Student: The target is a bacterial DUF5615 domain-containing protein.

Target sequence: MRILLDEDIPIRFRLHFQKEVNVETVEYRGWKGLKNGALLYAAQEHFDVLVTMDNNIPDQQPLQRFKLSVVILRAPSKRLEDLLKLMPELESILSGLQVGQAVRIYPPE

Starting minibinder: QDEEREYLRELLREERRNNREFPELMRRLAAAGRGDYDDMTPEDQATFRAFIARGFRLREERLARQ

Co-folded model of the target and the binder:
């Protein structure tokens, strides 16, 4: 499974995946600043999942057109420690993601 | 091997060039208000796709030799 982390995700988030997955960042690919449609077009042939904090993507893009899934992290901040609280659920849903699906993950109570 | 090392150096040079040139294209398109894929001209869409494909090809080739 090939995962792309959007530019709003701290780079070090990549290092915390427990599952055997291939994780890359938008920064590594030189894709920082791409509009959502351009990002999805760039990612869809080479990645299975886009992980982002941008809650607007499912409303702005017809995700059924694209060959990947989008996971939206609804953390209280962009700080690594807040995002890491979402990692257990993120990893738990990876195997069940459907192509063109958008899934939102919220902080545990 | 010397030939293998030279090939890897060339792949790295090409990868660095690609990583330098693609952001320049995207900044130009964004400044013109055509930074999203559907707003690009057909020529710019083709160039965009070529940069994406080249980046992945170069990386995959480099990793396959490690």
């Amino acid at each position: 499974m090939r995962i792309l982390l959007d530019e709003d995700i701290p780079i070090r988030f990549r290092l915390h995946f427990q599952k055997e997955v291939n994780v890359e960042t938008v920064e590594y690919r030189g894709w920082k600043g791409l509009k959502n449609g351009a990002l999805l077009y760039a990612a869809q042939e080479h990645f299975d999942v886009l992980v982002t904090m941008d809650n607007n993507i499912p409303d702005q893009q017809p995700l059924q057109r694209f060959k990947l899934s989008v996971v939206i992290l609804r953390a209280p901040s962009k700080r690594l420690e807040d995002l890491l609280k979402l990692m257990p659920e993120l990893e738990s849903i990876l195997s069940g993601l459907q192509v063109g699906q958008a899934v939102r993950i919220y902080p545990p109570e | 091997q010397d030939e293998e090392r030279e090939y890897l150096r060339e792949l790295l040079r090409e990868e660095r060039r690609n990583n330098r040139e693609f952001p320049e294209l995207m900044r130009r398109l964004a400044a013109a208000g055509r930074g999203d894929y559907d707003d690009m001209t057909p020529e710019d869409q083709a160039t965009f796709r070529a940069f994406i494909a080249r980046g992945f090809r170069l990386r995959e080739e480099r990793l396959a030799r490690q």

All structures and outcomes here come from computation rather than measurement.

What does the first trial, p.Phe48Tyr, do to the binder?

Tutor: It is predicted to be severely damaging. Phe48, in the binder's second helix, rests against target Ala38 and Ala42, and with tyrosine the binder can no longer be placed reliably. The added hydroxyl probably finds neither room nor a polar partner there. The starting design remains the template, the best design so far, on which each substitution is made.

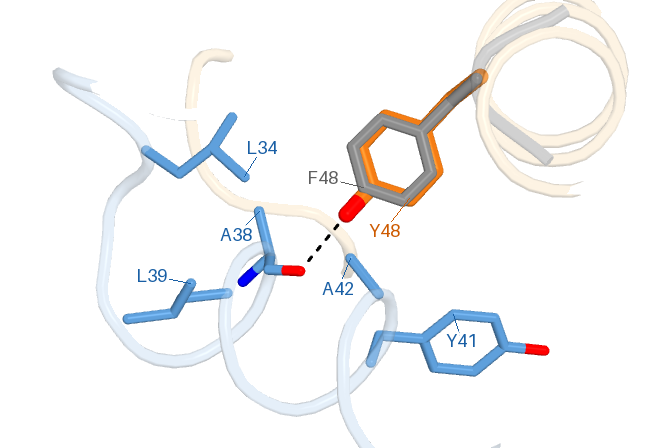
Substitution p.Phe48Tyr, with the old side chain gray, the new one orange, and target residues including Ala38 and Ala42 blue. The close-ups each come from a single predicted structure, whose polar contacts are dashed; the text goes by what most predictions agree on, which may be fewer bonds.

Student: What about p.Gly35Ala, in the binder's loop?

Tutor: That ranks worse. Both residues only graze target Lys35 and Ala38, but with alanine, binder Asp36 loses its packing against target Gly37 and its hydrogen bond to the Ala38 backbone. Glycine's flexibility may help the loop position Asp36.

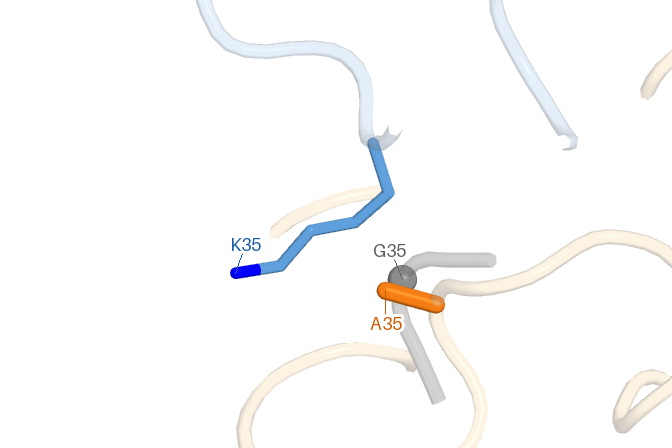
Substitution p.Gly35Ala beside target Lys35.

Student: Back at position 48, how does p.Phe48Ala fare?

Tutor: It is predicted to be damaging, and no trustworthy model of the complex emerges. A methyl group presumably cannot cover target Ala38 and Ala42 as the ring does. Together with the tyrosine trial, this suggests a site closely matched to phenylalanine.

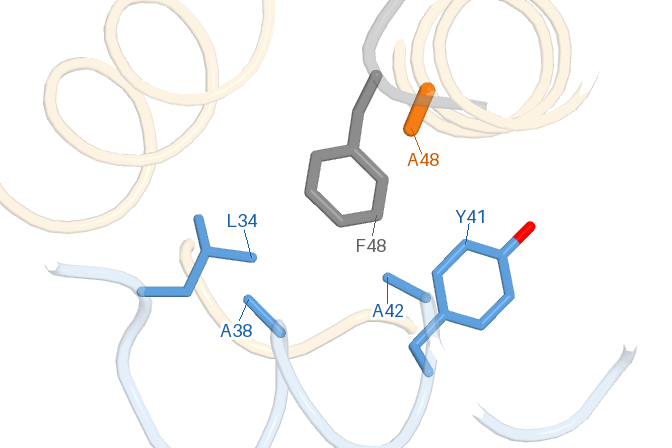
Substitution p.Phe48Ala near target Ala38 and Ala42.

Student: And p.Arg59Trp, further along the second helix?

Tutor: The design ranks worse. Binder Arg59 forms a salt bridge with target Glu24 and both hydrogen-bonds to and leans on Tyr28, despite the nearby positive charge of target Arg29. Tryptophan leaves the binder's placement uncertain, plausibly because a rigid, neutral ring cannot replace that charge pairing.

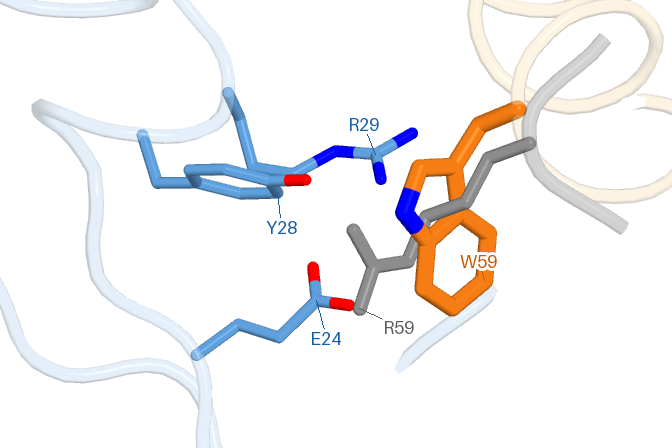
Substitution p.Arg59Trp with target Glu24, Tyr28 and Arg29.

Student: What happens with p.Phe22Met, in the first helix?

Tutor: This substitution is predicted to be damaging. Phenylalanine touches target Trp31 and Leu34, whereas methionine reaches only Trp31. Binder Asp36 also loses its packing on target Gly37 and its bond to the Ala38 backbone. A new contact between binder Arg49 and target Tyr41 apparently does not compensate.

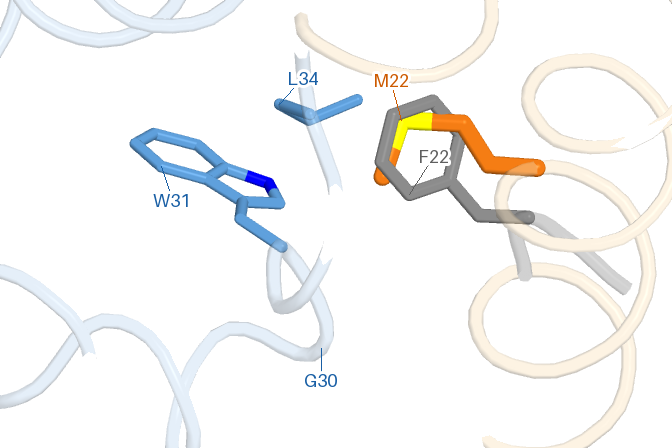
Substitution p.Phe22Met beside target Trp31 and Leu34.

Student: How does its neighbour respond to p.Pro23Gln?

Tutor: The change is predicted to be advantageous. Proline only brushes target Gly30, while glutamine hydrogen-bonds to that residue's backbone. Proline has no hydrogen-bond donor, so supplying one to this target loop may explain the gain. Gln23 joins the template.

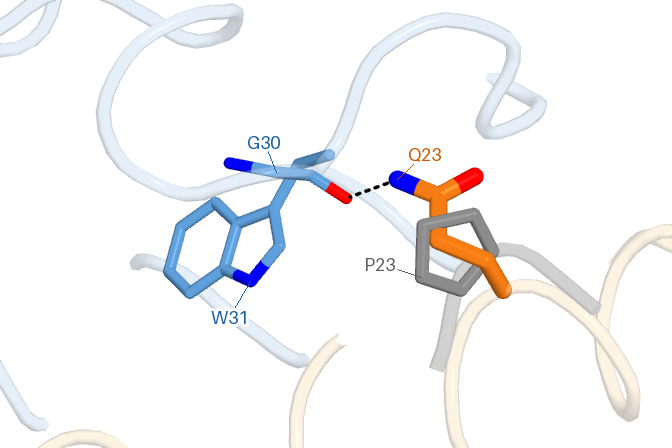
Substitution p.Pro23Gln near target Gly30 and Trp31.

Student: What does p.Asp36Arg do in the binder's loop?

Tutor: It ranks far worse. Asp36 nestles against target Lys35 and Gly37 and hydrogen-bonds to the backbone of Gly37 and Ala38; arginine yields no dependable bound arrangement. A target helix begins here, and exposed backbone amides at helix starts generally suit a short, negative side chain. Arginine likely has both an unsuitable length and an unsuitable charge.

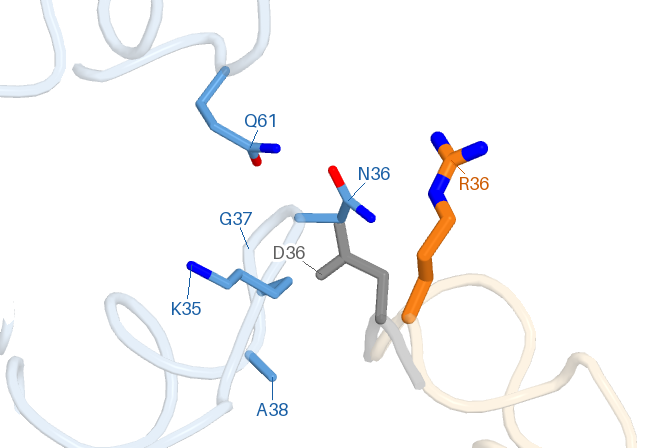
Substitution p.Asp36Arg with target Lys35, Gly37 and Ala38.

Student: How about p.Phe56Met, in the second helix?

Tutor: Methionine is predicted to be damaging. The phenylalanine ring lies against target Arg29, Trp31, His46 and Phe47, and methionine keeps only His46. It seems to give up packing without adding any interaction in return.

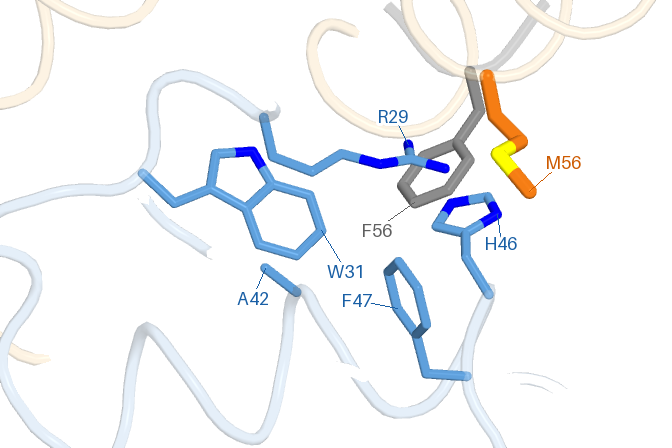
Substitution p.Phe56Met among target Arg29, Trp31, His46 and Phe47.

Student: And p.Ile52Met, one turn earlier?

Tutor: It ranks worse than the template. Isoleucine contacts target Trp31 and Ala42; methionine keeps Ala42 but trades Trp31 for Glu45. Elsewhere, binder Gln23 loses its bond to target Gly30, and binder Asp36 loses its bond and packing with target Gly37. The compact, branched isoleucine may help seat the whole binder.

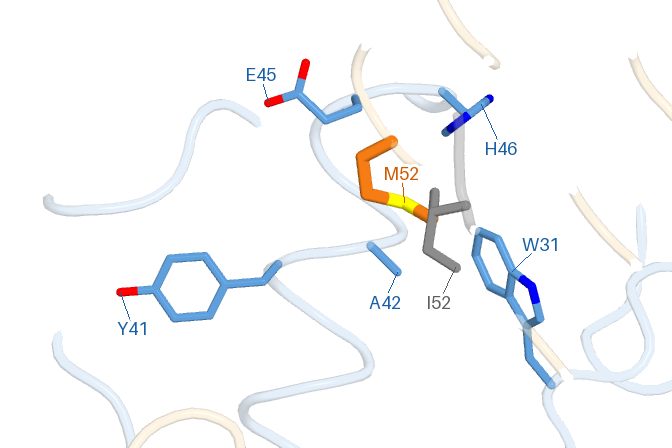
Substitution p.Ile52Met near target Trp31, Ala42 and Glu45.

Student: What comes of reversing a charge with p.Arg49Glu?

Tutor: It is predicted to be tolerated, ranking about the same. Neither side chain at this second-helix position makes a lasting contact with the target, which probably explains the indifference. The template keeps Arg49.

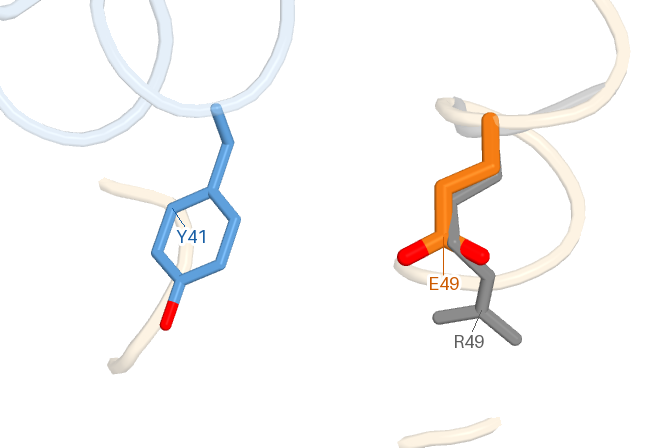
Substitution p.Arg49Glu beside target Tyr41.

Student: How does the trial of p.Phe56Asn turn out?

Tutor: It ranks better. The ring's broad packing disappears, but asparagine hydrogen-bonds to target Arg29, and binder Glu60 gains a hydrogen bond to target His46. Unlike methionine, the small amide appears to repay the lost packing with polar interactions in this partly polar patch. Asn56 is carried forward alongside Gln23.

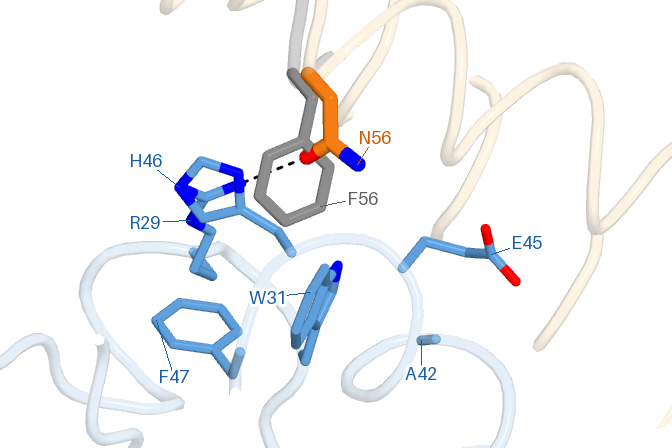
Substitution p.Phe56Asn among target Arg29, Trp31, His46 and Phe47.

Student: What is the outcome of p.Phe22Trp?

Tutor: It is predicted to be strongly damaging. Phenylalanine fits against target Trp31 and Leu34, while tryptophan gives no convincing complex, so there are no new contacts to inspect. The larger ring may be too bulky; since methionine also ranks worse, shape seems to matter beyond hydrophobicity.

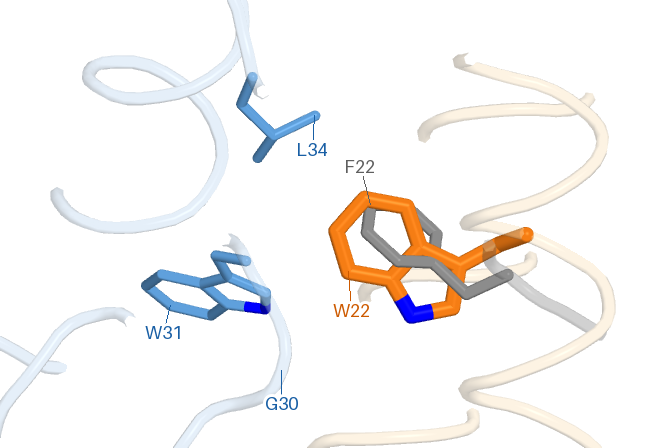
Substitution p.Phe22Trp with target Gly30, Trp31 and Leu34.

Student: And p.Asn56His?

Tutor: Histidine is predicted to be tolerated, with essentially no change in rank. It keeps the hydrogen bond to target Arg29 and both bonds to and touches target His46, but binder Glu60 loses its own bond to His46. The gain and loss may cancel, and Asn56 stays.

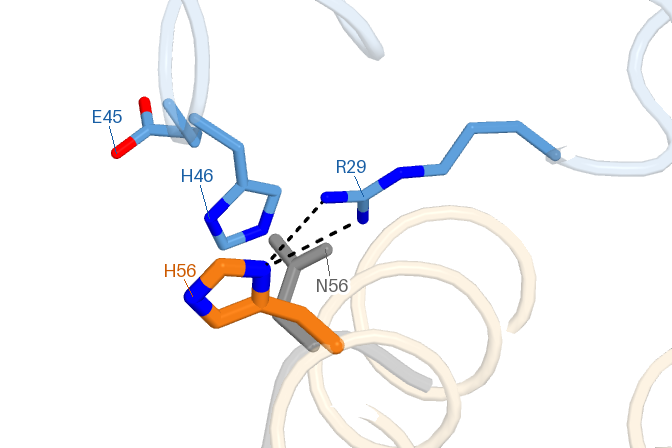
Substitution p.Asn56His near target Arg29 and His46.

Student: Returning to the first helix, what about p.Gln23Tyr?

Tutor: Tyrosine ranks worse. Glutamine's bond to the target Gly30 backbone is gone, and the new ring finds no stable contact. Binder Asn56 picks up packing against target His46, which seems too little to offset that loss.

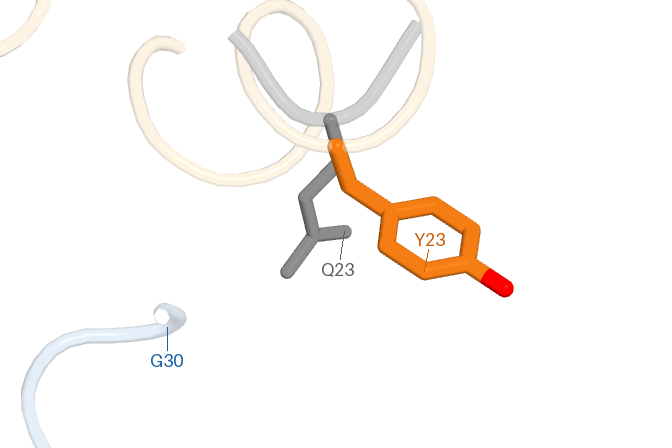
Substitution p.Gln23Tyr beside target Gly30.

Student: What does p.Glu60Lys do in the second helix?

Tutor: The reversal is predicted to be damaging. Glutamate lies against target His46 and hydrogen-bonds to it, whereas lysine holds on to nothing, although binder Asn56 now bonds to and contacts His46. That histidine may prefer a hydrogen-bond acceptor at position 60, which lysine's side chain cannot supply.

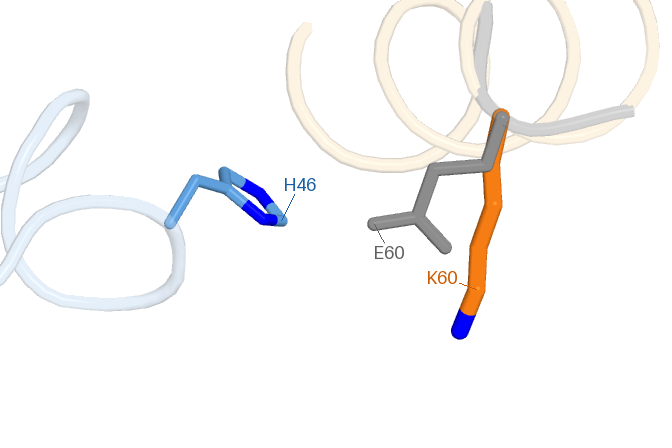
Substitution p.Glu60Lys beside target His46.

Student: How does p.Gln23Trp fare?

Tutor: It is predicted to be advantageous. Tryptophan preserves the hydrogen bond to the target Gly30 backbone and spreads across Trp31, Lys32, Gly33 and Leu34, though binder Phe22 loses contact with Trp31. Its indole offers both a donor and a broad surface, apparently in a geometry that tyrosine cannot match. Trp23 enters the template.

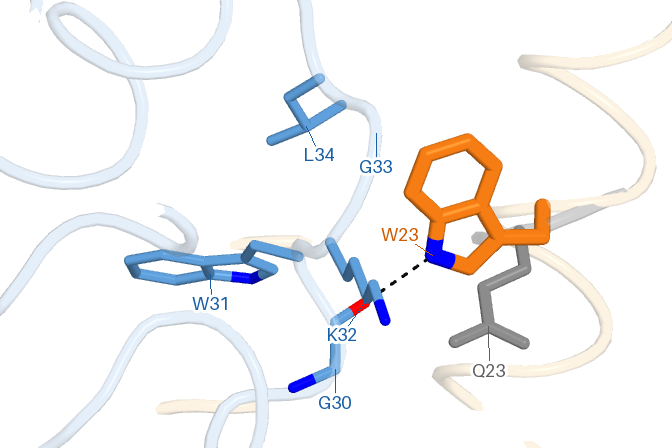
Substitution p.Gln23Trp along target residues Gly30 to Leu34.

Student: Which design is best overall?

Tutor: The one carrying p.Pro23Trp and p.Phe56Asn relative to the start. It ranks far better than the starting design, and its interface is predicted with confidence.

Final sequence: QDEEREYLRELLREERRNNREFWELMRRLAAAGRGDYDDMTPEDQATFRAFIARGNRLREERLARQ

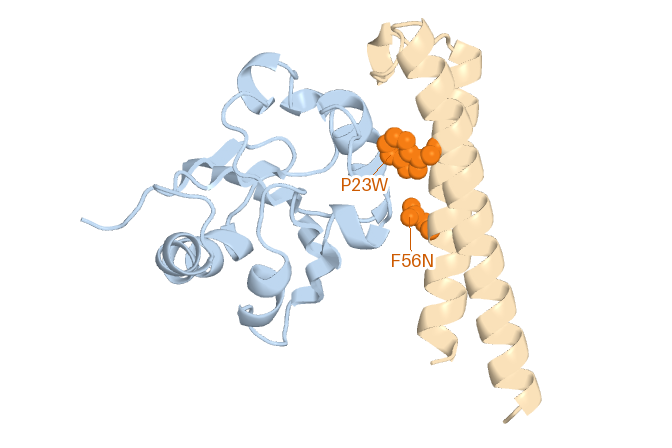
The whole final complex, with the target pale blue, the binder pale orange, and side chains that differ from the start as orange spheres.

Student: So what does this target want from a binder?

Tutor: The predictions favor a closely fitted hydrophobic centre. Binder Phe48 covers target Ala38 and Ala42, binder Ile52 meets target Trp31 and Ala42, and binder Phe22 meets target Leu34. Binder Met26 and Tyr37 add contacts with target Leu34 and Tyr41, respectively, but neither is tested. At position 23 the preference is for a side chain that bonds to the target Gly30 backbone, best of all tryptophan, which also covers the adjoining loop.

Around that centre, they favor matched polar partners: binder Asp36 at the start of the target helix, a polar asparagine or histidine at 56 for target Arg29, binder Arg59 for target Glu24, and binder Glu60 for target His46. Binder Asp38, also untested, pairs with target Arg65.

They disfavor resizing Phe22 or Phe48, placing methionine at 22, 52 or 56, tyrosine at 23 or tryptophan at 59, making 36 or 60 positive, and replacing loop Gly35 with alanine. As Asn56 suggests, a smaller side chain that permits well-placed hydrogen bonds can outrank a larger one that touches more of the target.